The target is a PTS EIIB type-3 domain-containing protein from Vagococcus, and the sequence used here may be just one domain of it. The site is a patch of loops and neighbouring helices, and the binder is a 124-residue nanobody.

Target sequence: MKKAILIYGPTPILFGIGNNKKLVKAVQTKINEEGLHWEFDFDSTESDPEAILKQGNALIVVLPTLELTFDKSLLPQDQLLQLSSLEYHQNDISRIIAFMKKN

Starting nanobody: QVKLEESGGGSVQTGGSLRLTCAASGRTFIILEMGWFRQAPGKEREFVSGIDWRVGIPGYADSVKGRFTISRDNAKNTVDLQMNSLKPEDTAIYYCAAQVVVRRGGRLVTENYWGQGTQVTVSS

Folding the sequences together gives this model.
């Protein structure tokens, strides 16, 4: 069972309440539907790269709102997925699921 | 570090129009998202409209779709909310809000800022 996390920040003010929750639920639903051996959940480390590294996550998904502020330099680059604003607004999880199927 | 100032509120009759403007000012900052919330007396604050700064994608609450239009001016750091076909139920204090990247000490951080609010009153 591999772990993936969503690195998020303050509640987005665009497109209303629960967009982060909608994204997480969509990924969890797709994992269950396709029988993937992954878990996906919110980051619990307060966006701390050193703590994230110690957790042994196999995939780290970063929201577009954190593109400039989340320090990715300490993390394995082949395990990072920076979501674009377009992907986020369209709830497009296809790259996340593709990563999980390939790894 | 960032100040949001609303303008353009006021009173109008049902069916009328108003245009709200919010201007962001301050020291060096980068806007990520900017938009509007509203709060009517006795009700919870609710999302109205917002815009993604980088790609300019707007979003609207269902209750205002087709009547309100949000736009941004990158050069002035402003958003406008054009409110048409106003109804008494649109009566509220309208708050500008922005998610912004600022520098705190030696690092960049994301912060949310709120304006003081501007009253919109729609009479029957």
């Amino acid at each position: 069972m591999k772990k993936a996390i969503l690195i998020y920040g303050p509640t987005p003010i665009l497109f209303g309440i629960g967009n982060n929750k909608k994204l997480v639920k969509a990924v969890q639903t797709k994992i269950n539907e396709e029988g993937l051996h992954w878990e996906f959940d919110f980051d619990s480390t307060e966006s701390d790269p050193e703590a994230i590294l110690k957790q042994g996550n196999a995939l780290i998904v970063v929201l577009p709102t954190l593109e400039l502020t989340f320090d990715k330099s300490l993390l394995p680059q082949d395990q990072l997925l920076q979501l674009s604003s377009l992907e986020y607004h369209q709830n497009d999880i296809s790259r996340i699921i593709a990563f999980m199927k390939k790894n | 570090q960032v100040k949001l100032e609303e303008s353009g509120g006021g009173s109008v009759q049902t069916g009328g129009s108003l245009r709200l403007t919010c201007a962001a000012s301050g020291r060096t900052f980068i806007i990520l998202e900017m938009g509007w919330f509203r709060q009517a007396p006795g009700k919870e604050r609710e999302f109205v409209s917002g815009i993604d700064w980088r790609v300019g994608i707007p979003g609207y609450a269902d209750s205002v779709k087709g009547r309100f239009t949000i736009s941004r001016d990158n050069a002035k750091n402003t958003v406008d909310l054009q409110m048409n076909s106003l109804k008494p139920e649109d009566t509220a204090i309208y708050y500008c809000a922005a998610q912004v990247v600022v520098r705190r000490g030696g690092r960049l951080v994301t912060e949310n800022y709120w304006g003081q609010g501007t009253q919109v009153t729609v009479s029957s």

On the target, the site takes in loop residues P12, L14, F15, G16, T65, E67, L68 and T69, along with helix residues N19, S85, Y88 and H89. Numbering is sequential along each chain and follows no antibody scheme. All structures and binding outcomes here are computed, and none has been tested by experiment. Each step makes one or two swaps in the incumbent, the best nanobody so far, and is compared with it.

The first step is L32F+L108M. Binder L32 in CDR1 rests against target T65, while L108 in CDR3 only grazes target L68 and T69. Carrying these swaps, the binder is predicted to attach less firmly. No reliable pose emerges, so there are no new contacts to inspect. A rigid ring may fit poorly beside T65, but either swap could be responsible.

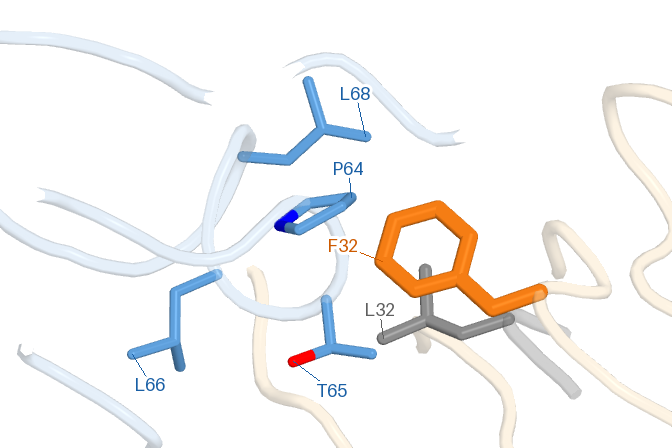
L32F near target P64, T65, L66 and L68, with the old side chain in gray, the new one in orange and target residues in blue. These views use one predicted model apiece and draw its polar contacts as dashes; the text follows the consensus of the predictions, so the two can differ.

Next comes I51W+A97F, in CDR2 and CDR3, where neither old residue keeps a steady contact with the target. The model says the pair weakens the interface, and the starting design stays. The complex cannot be placed with confidence. Both swaps add considerable bulk, which could disturb the nanobody's own packing.

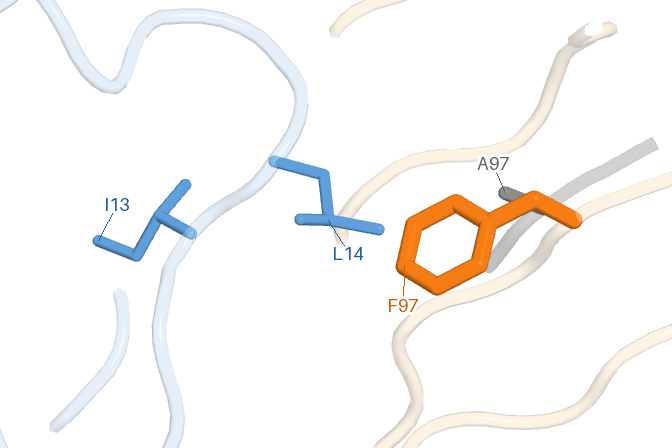
A97F with target I13 and L14.

E33Y changes a CDR1 glutamate that lightly brushes target T65 and H89. The predicted interface is better than the incumbent's, and E33Y is carried forward. The tyrosine packs against target F15 and T65. An aromatic ring probably suits this spot because it offers a broad surface to the phenylalanine and the threonine methyl group, where glutamate offered a charge with little to do.

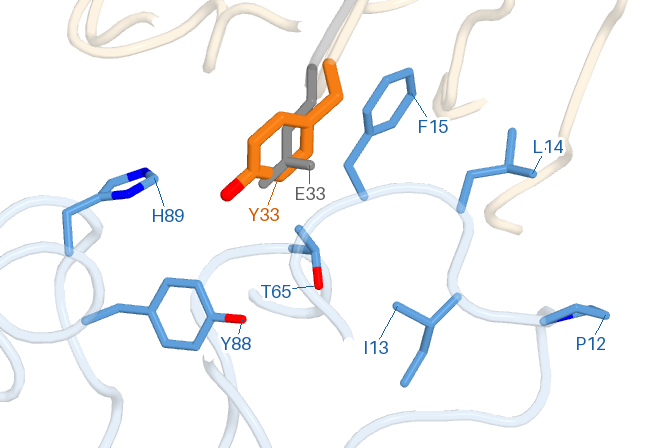
E33Y among target P12, I13, L14, F15, T65, Y88 and H89.

In G35H+R54H, the CDR1 glycine has only a glancing contact with target F15, and the CDR2 arginine forms a salt bridge with target E67. In silico, the pair should lower affinity sharply, and it is dropped. No dependable pose is found. Histidine is shorter than arginine and mostly uncharged, so it is a poor substitute in a salt bridge, and a ring at 35 may also cause crowding. The two effects cannot be separated.

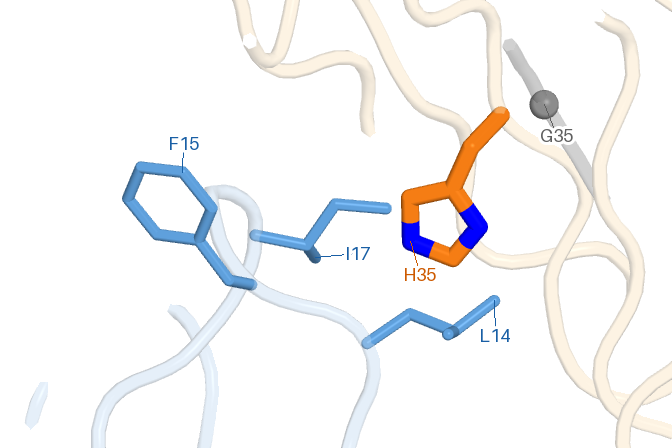
G35H beside target L14, F15 and I17.

G50N+T110I follows. Binder G50 in CDR2 scarcely reaches target F15, while T110 in CDR3 lies against target T11 and makes a backbone hydrogen bond with it. Relative to the incumbent, the pair seems to favor complex formation in the model, and both swaps join E33Y. N50 now packs on F15, and I110 keeps the T11 contact without the hydrogen bond. Filling space next to F15 is a plausible source of the gain, though neither swap is tested alone.

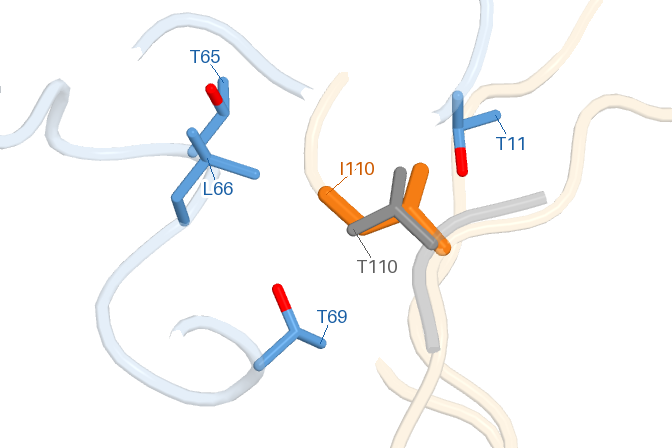
T110I with target T11, T65, L66 and T69.

Y33A+I110A trims two side chains. Binder Y33 at this point packs on target F15 and T65 and hydrogen-bonds to H89, and I110 leans on target T11. The prediction is that this strongly disfavors complex formation, so the incumbent stands. A33 touches target L14 and F15 but neither T65 nor H89, and A110 only skims target T69.

The surrounding contacts shift too. Binder F37, F47 and N50 all lose target F15. F37 moves to target I13, N50 bonds to the backbone of target L14, and binder D52 picks up F15. Given the earlier gain from E33Y alone, losing the ring is a likely cause, although I110A may contribute.

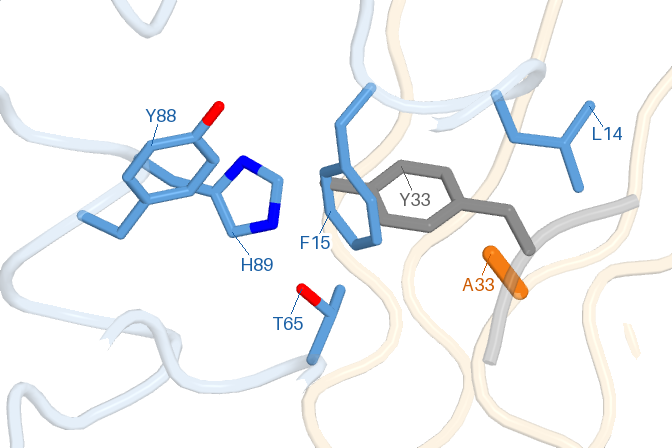
Y33A with target L14, F15, T65, Y88 and H89.

The next step is D52E+L108I. Binder D52 in CDR2 both packs against and hydrogen-bonds to target H89, and L108 sits loosely by target L68 and T69. With these swaps, the binder is expected to hold on less firmly, and they are not kept. E52 still touches H89 but bonds to target S85 instead, while I108 settles on T69. Binder I57 gains target S85 and L86, but binder V55 loses S85, Q99 loses target F15, and R54 loses a hydrogen bond to the backbone of target P64. The longer acid may push CDR2 out of register.

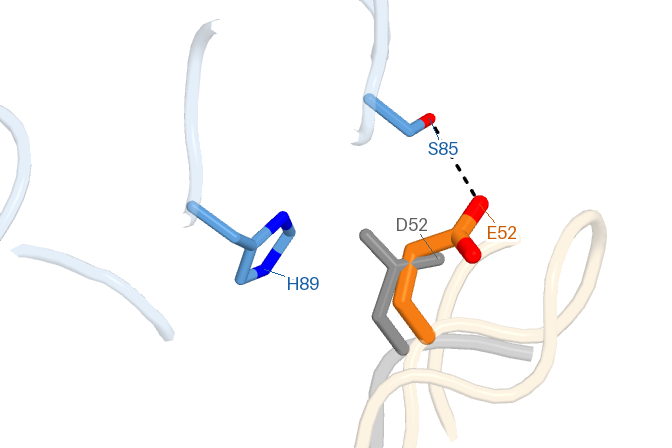
D52E beside target S85 and H89.

D52E+I57R alters two CDR2 residues that both lie against target H89, the aspartate also hydrogen-bonding to it. The model has this pair weakening the interface severely, and it is discarded. It yields no trustworthy pose. Two longer, charged side chains may be too much to fit around the histidine. Both pairs containing D52E fare worse, which casts suspicion on that swap without isolating it.

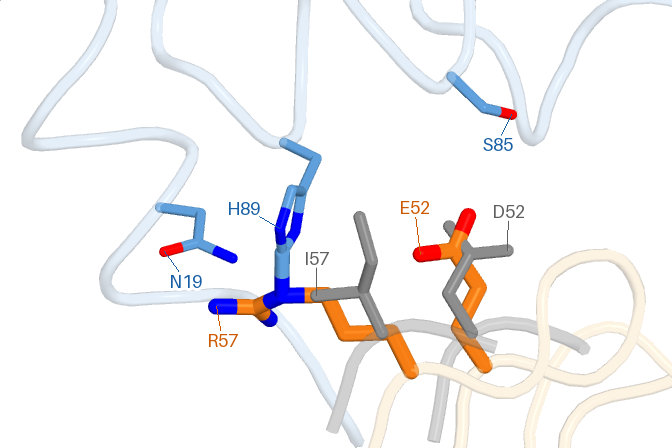
D52E+I57R near target N19, S85 and H89.

Q99E puts a charge on a CDR3 residue that packs against target F15. The computed interface is about as good as the incumbent's, which stays. E99 makes only faint contact with target I13, L14 and T65, and the bond from binder R54 to the target P64 backbone disappears. Neither that bond nor the glutamine's packing appears essential.

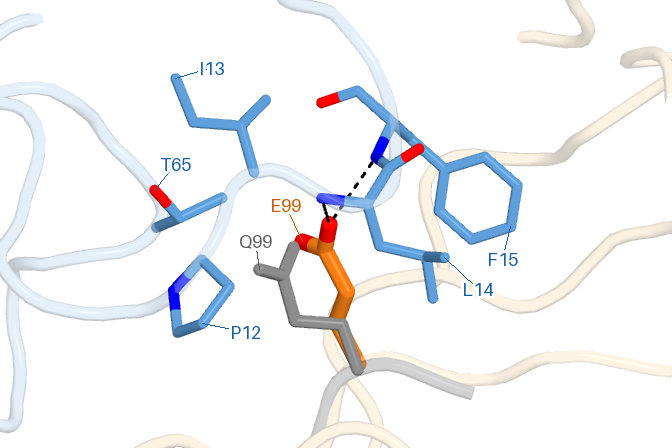
Q99E among target P12, I13, L14, F15 and T65.

N112G removes a CDR3 side chain that rests on target L14. In silico, this should leave affinity about where it is, and the swap is not adopted. The glycine just brushes target P12, and binder R54 again lets go of target P64. The asparagine's contact with L14 seems to contribute little.

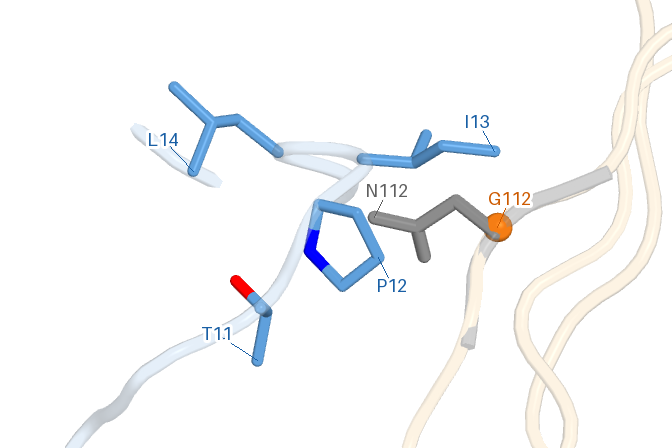
N112G with target T11, P12, I13 and L14.

V109A shortens a CDR3 residue that hardly touches target T69. Relative to the incumbent, modelled complex formation seems unaffected, so nothing is carried forward. Alanine stays just as marginal to T69. Binder L108 gains contact with target L68, and R54 loses its bond to target P64. Position 109 probably lies at the rim of the interface.

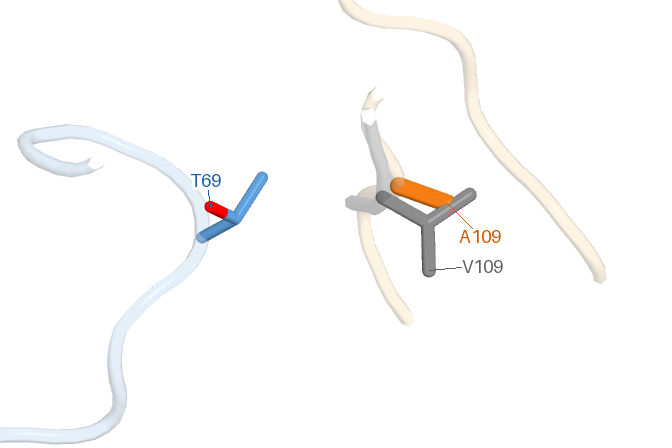
V109A beside target T69.

N50F+I110V changes the binder asparagine that packs on target F15 and the isoleucine that packs on target T11. By the prediction, the pair heavily disfavors complex formation, and it is rejected. Yet F50 touches target F15 and H89, V110 contacts target T11 and T69 and regains the backbone bond to T11, and binder Q99 reaches target L14. These contacts do not explain the loss. One possibility is that a large nonpolar ring at 50 fits with strain.

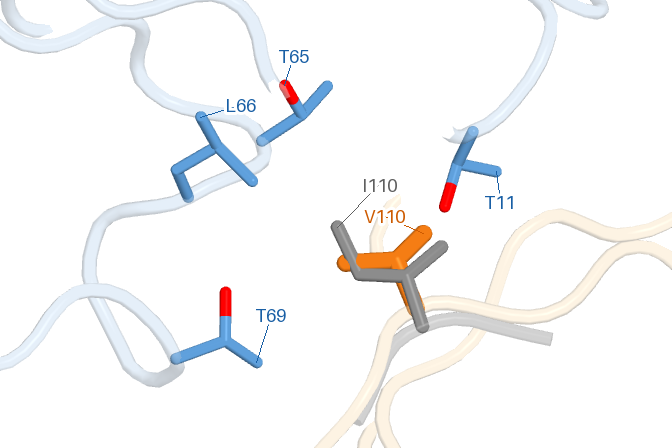
I110V with target T11, T65, L66 and T69.

V109D places an acid where the binder's valine skims target T69. Carrying it, the binder is predicted to attach about as firmly as before, and the incumbent remains. The aspartate also only skims T69, and the bond from binder R54 to target P64 is absent. Tolerance of both alanine and aspartate suggests that this side chain largely faces solvent.

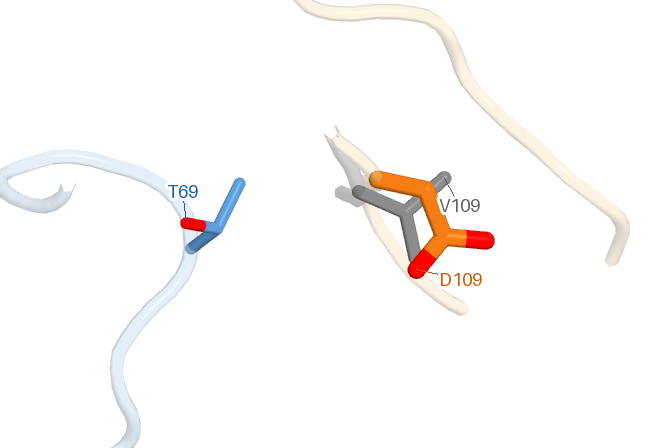
V109D beside target T69.

A98G+L108P alters two lightly engaged CDR3 residues, A98 near target L14 and L108 near target L68 and T69. The model says the interface holds at much the same strength, and neither swap is kept. G98 remains barely in reach of L14, P108 packs on T69, and binder I30 gains contact with L68. The loop appears to accommodate both a more flexible residue and a more rigid one.

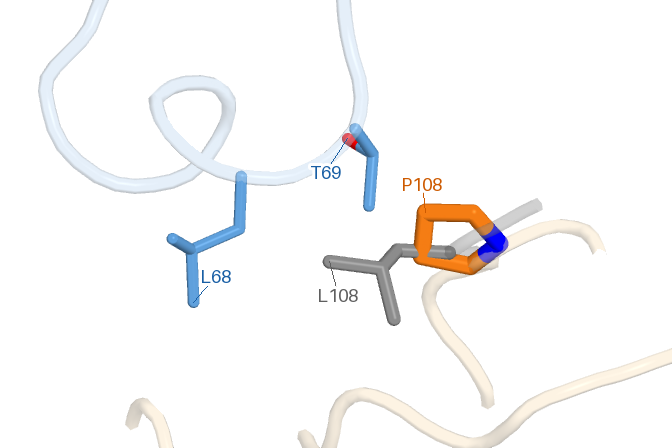
L108P with target L68 and T69.

N112L makes the binder residue lying on target L14 hydrophobic. The predicted interface is roughly equal to the incumbent's, so asparagine stays. Leucine packs on target P12 as well as L14, with no clear return. Since glycine also makes little difference, side-chain size at 112 seems to matter little.

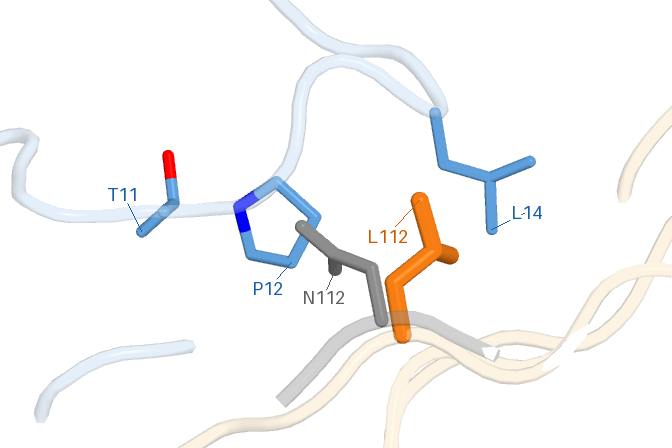
N112L with target T11, P12 and L14.

V55H replaces a CDR2 valine that sits against target S85. In silico, it should lower affinity, and it is set aside. The histidine makes only slight contact with target S85 and L86. Binder I57 gains L86, but D52 loses its hydrogen bond to target H89 and R54 its bond to target P64. The P64 bond also vanishes in neutral steps, so the likelier explanation is that the larger ring unsettles CDR2 around H89.

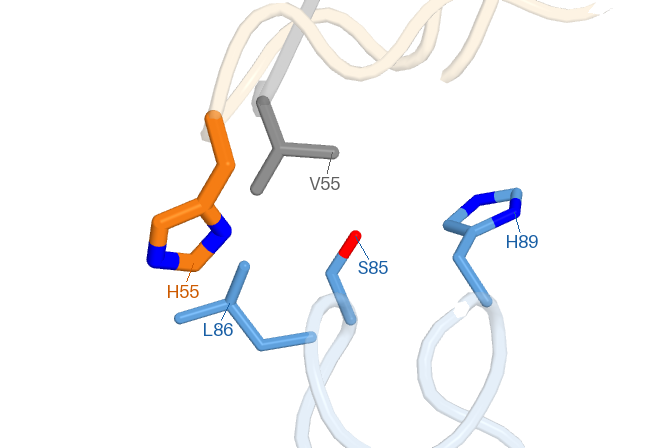
V55H near target S85, L86 and H89.

In N50E+I110G, the outgoing binder residues pack on target F15 and T11 respectively. Relative to the incumbent, the pair seems to strongly favor complex formation in the model, and both swaps are carried forward. E50 keeps the F15 contact and adds a hydrogen bond to the backbone of target G16, while G110 leaves T11 and only grazes target T69. Binder A97 gains F15 as F47 loses it, and binder V55 and R54 give up target S85 and P64.

Glutamate may suit this spot because its methylene groups can lie along the F15 ring while its carboxylate reaches a backbone NH. Glycine may also let CDR3 relax, so the credit belongs to the pair.

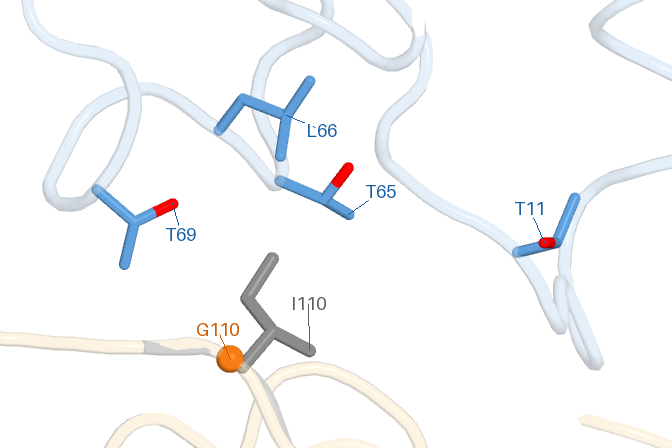
I110G with target T11, T65, L66 and T69.

I57V takes a carbon off a CDR2 residue that packs against target H89. The swap likely leaves predicted complex formation unaffected, and isoleucine is retained. Valine still meets H89, suggesting that either branched side chain covers the histidine adequately.

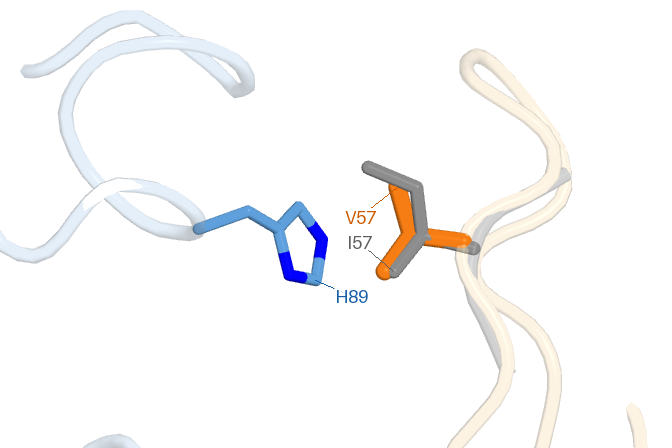
I57V beside target H89.

The best design overall is the one produced by the N50E+I110G step. It differs from the start by E33Y+G50E+T110G, and its predicted interface is confident and far better than the starting one.

Final nanobody: QVKLEESGGGSVQTGGSLRLTCAASGRTFIILYMGWFRQAPGKEREFVSEIDWRVGIPGYADSVKGRFTISRDNAKNTVDLQMNSLKPEDTAIYYCAAQVVVRRGGRLVGENYWGQGTQVTVSS

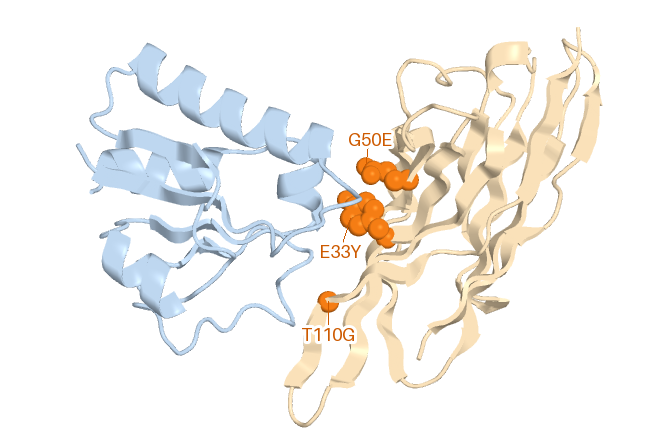
The whole final complex, with the target in pale blue, the binder in pale orange and the side chains that differ from the start as orange spheres.

The predictions favor a binder that encloses target L14 and F15. Binder Y33, F37, E50, A97 and Q99 surround F15, while F37, N112 and W114 cover L14 and N112 bonds to the target P12 backbone. An aromatic at 33, spanning target F15 and T65, is the one gain traced to a single swap. At 50, the favored choice is a glutamate that reaches the target G16 backbone, tested together with glycine at 110.

Around that centre, the models favor keeping the short acid D52 and a branched hydrophobe at 57 against target H89, and R54 paired with target E67. Binder L32 and V101 provide nonpolar contact with target T65 and T69. Binder positions 99, 109 and 112 tolerate the swaps tried, as do 98 and 108 with glycine and proline.

The predictions argue against histidine at 55 and, less certainly because these changes come in pairs, against removing the ring at 33, lengthening the acid at 52, replacing R54, putting arginine at 57, or adding bulky rings at 32, 35, 50, 51 or 97. Extra contacts alone do not reliably improve the modelled interface with this target.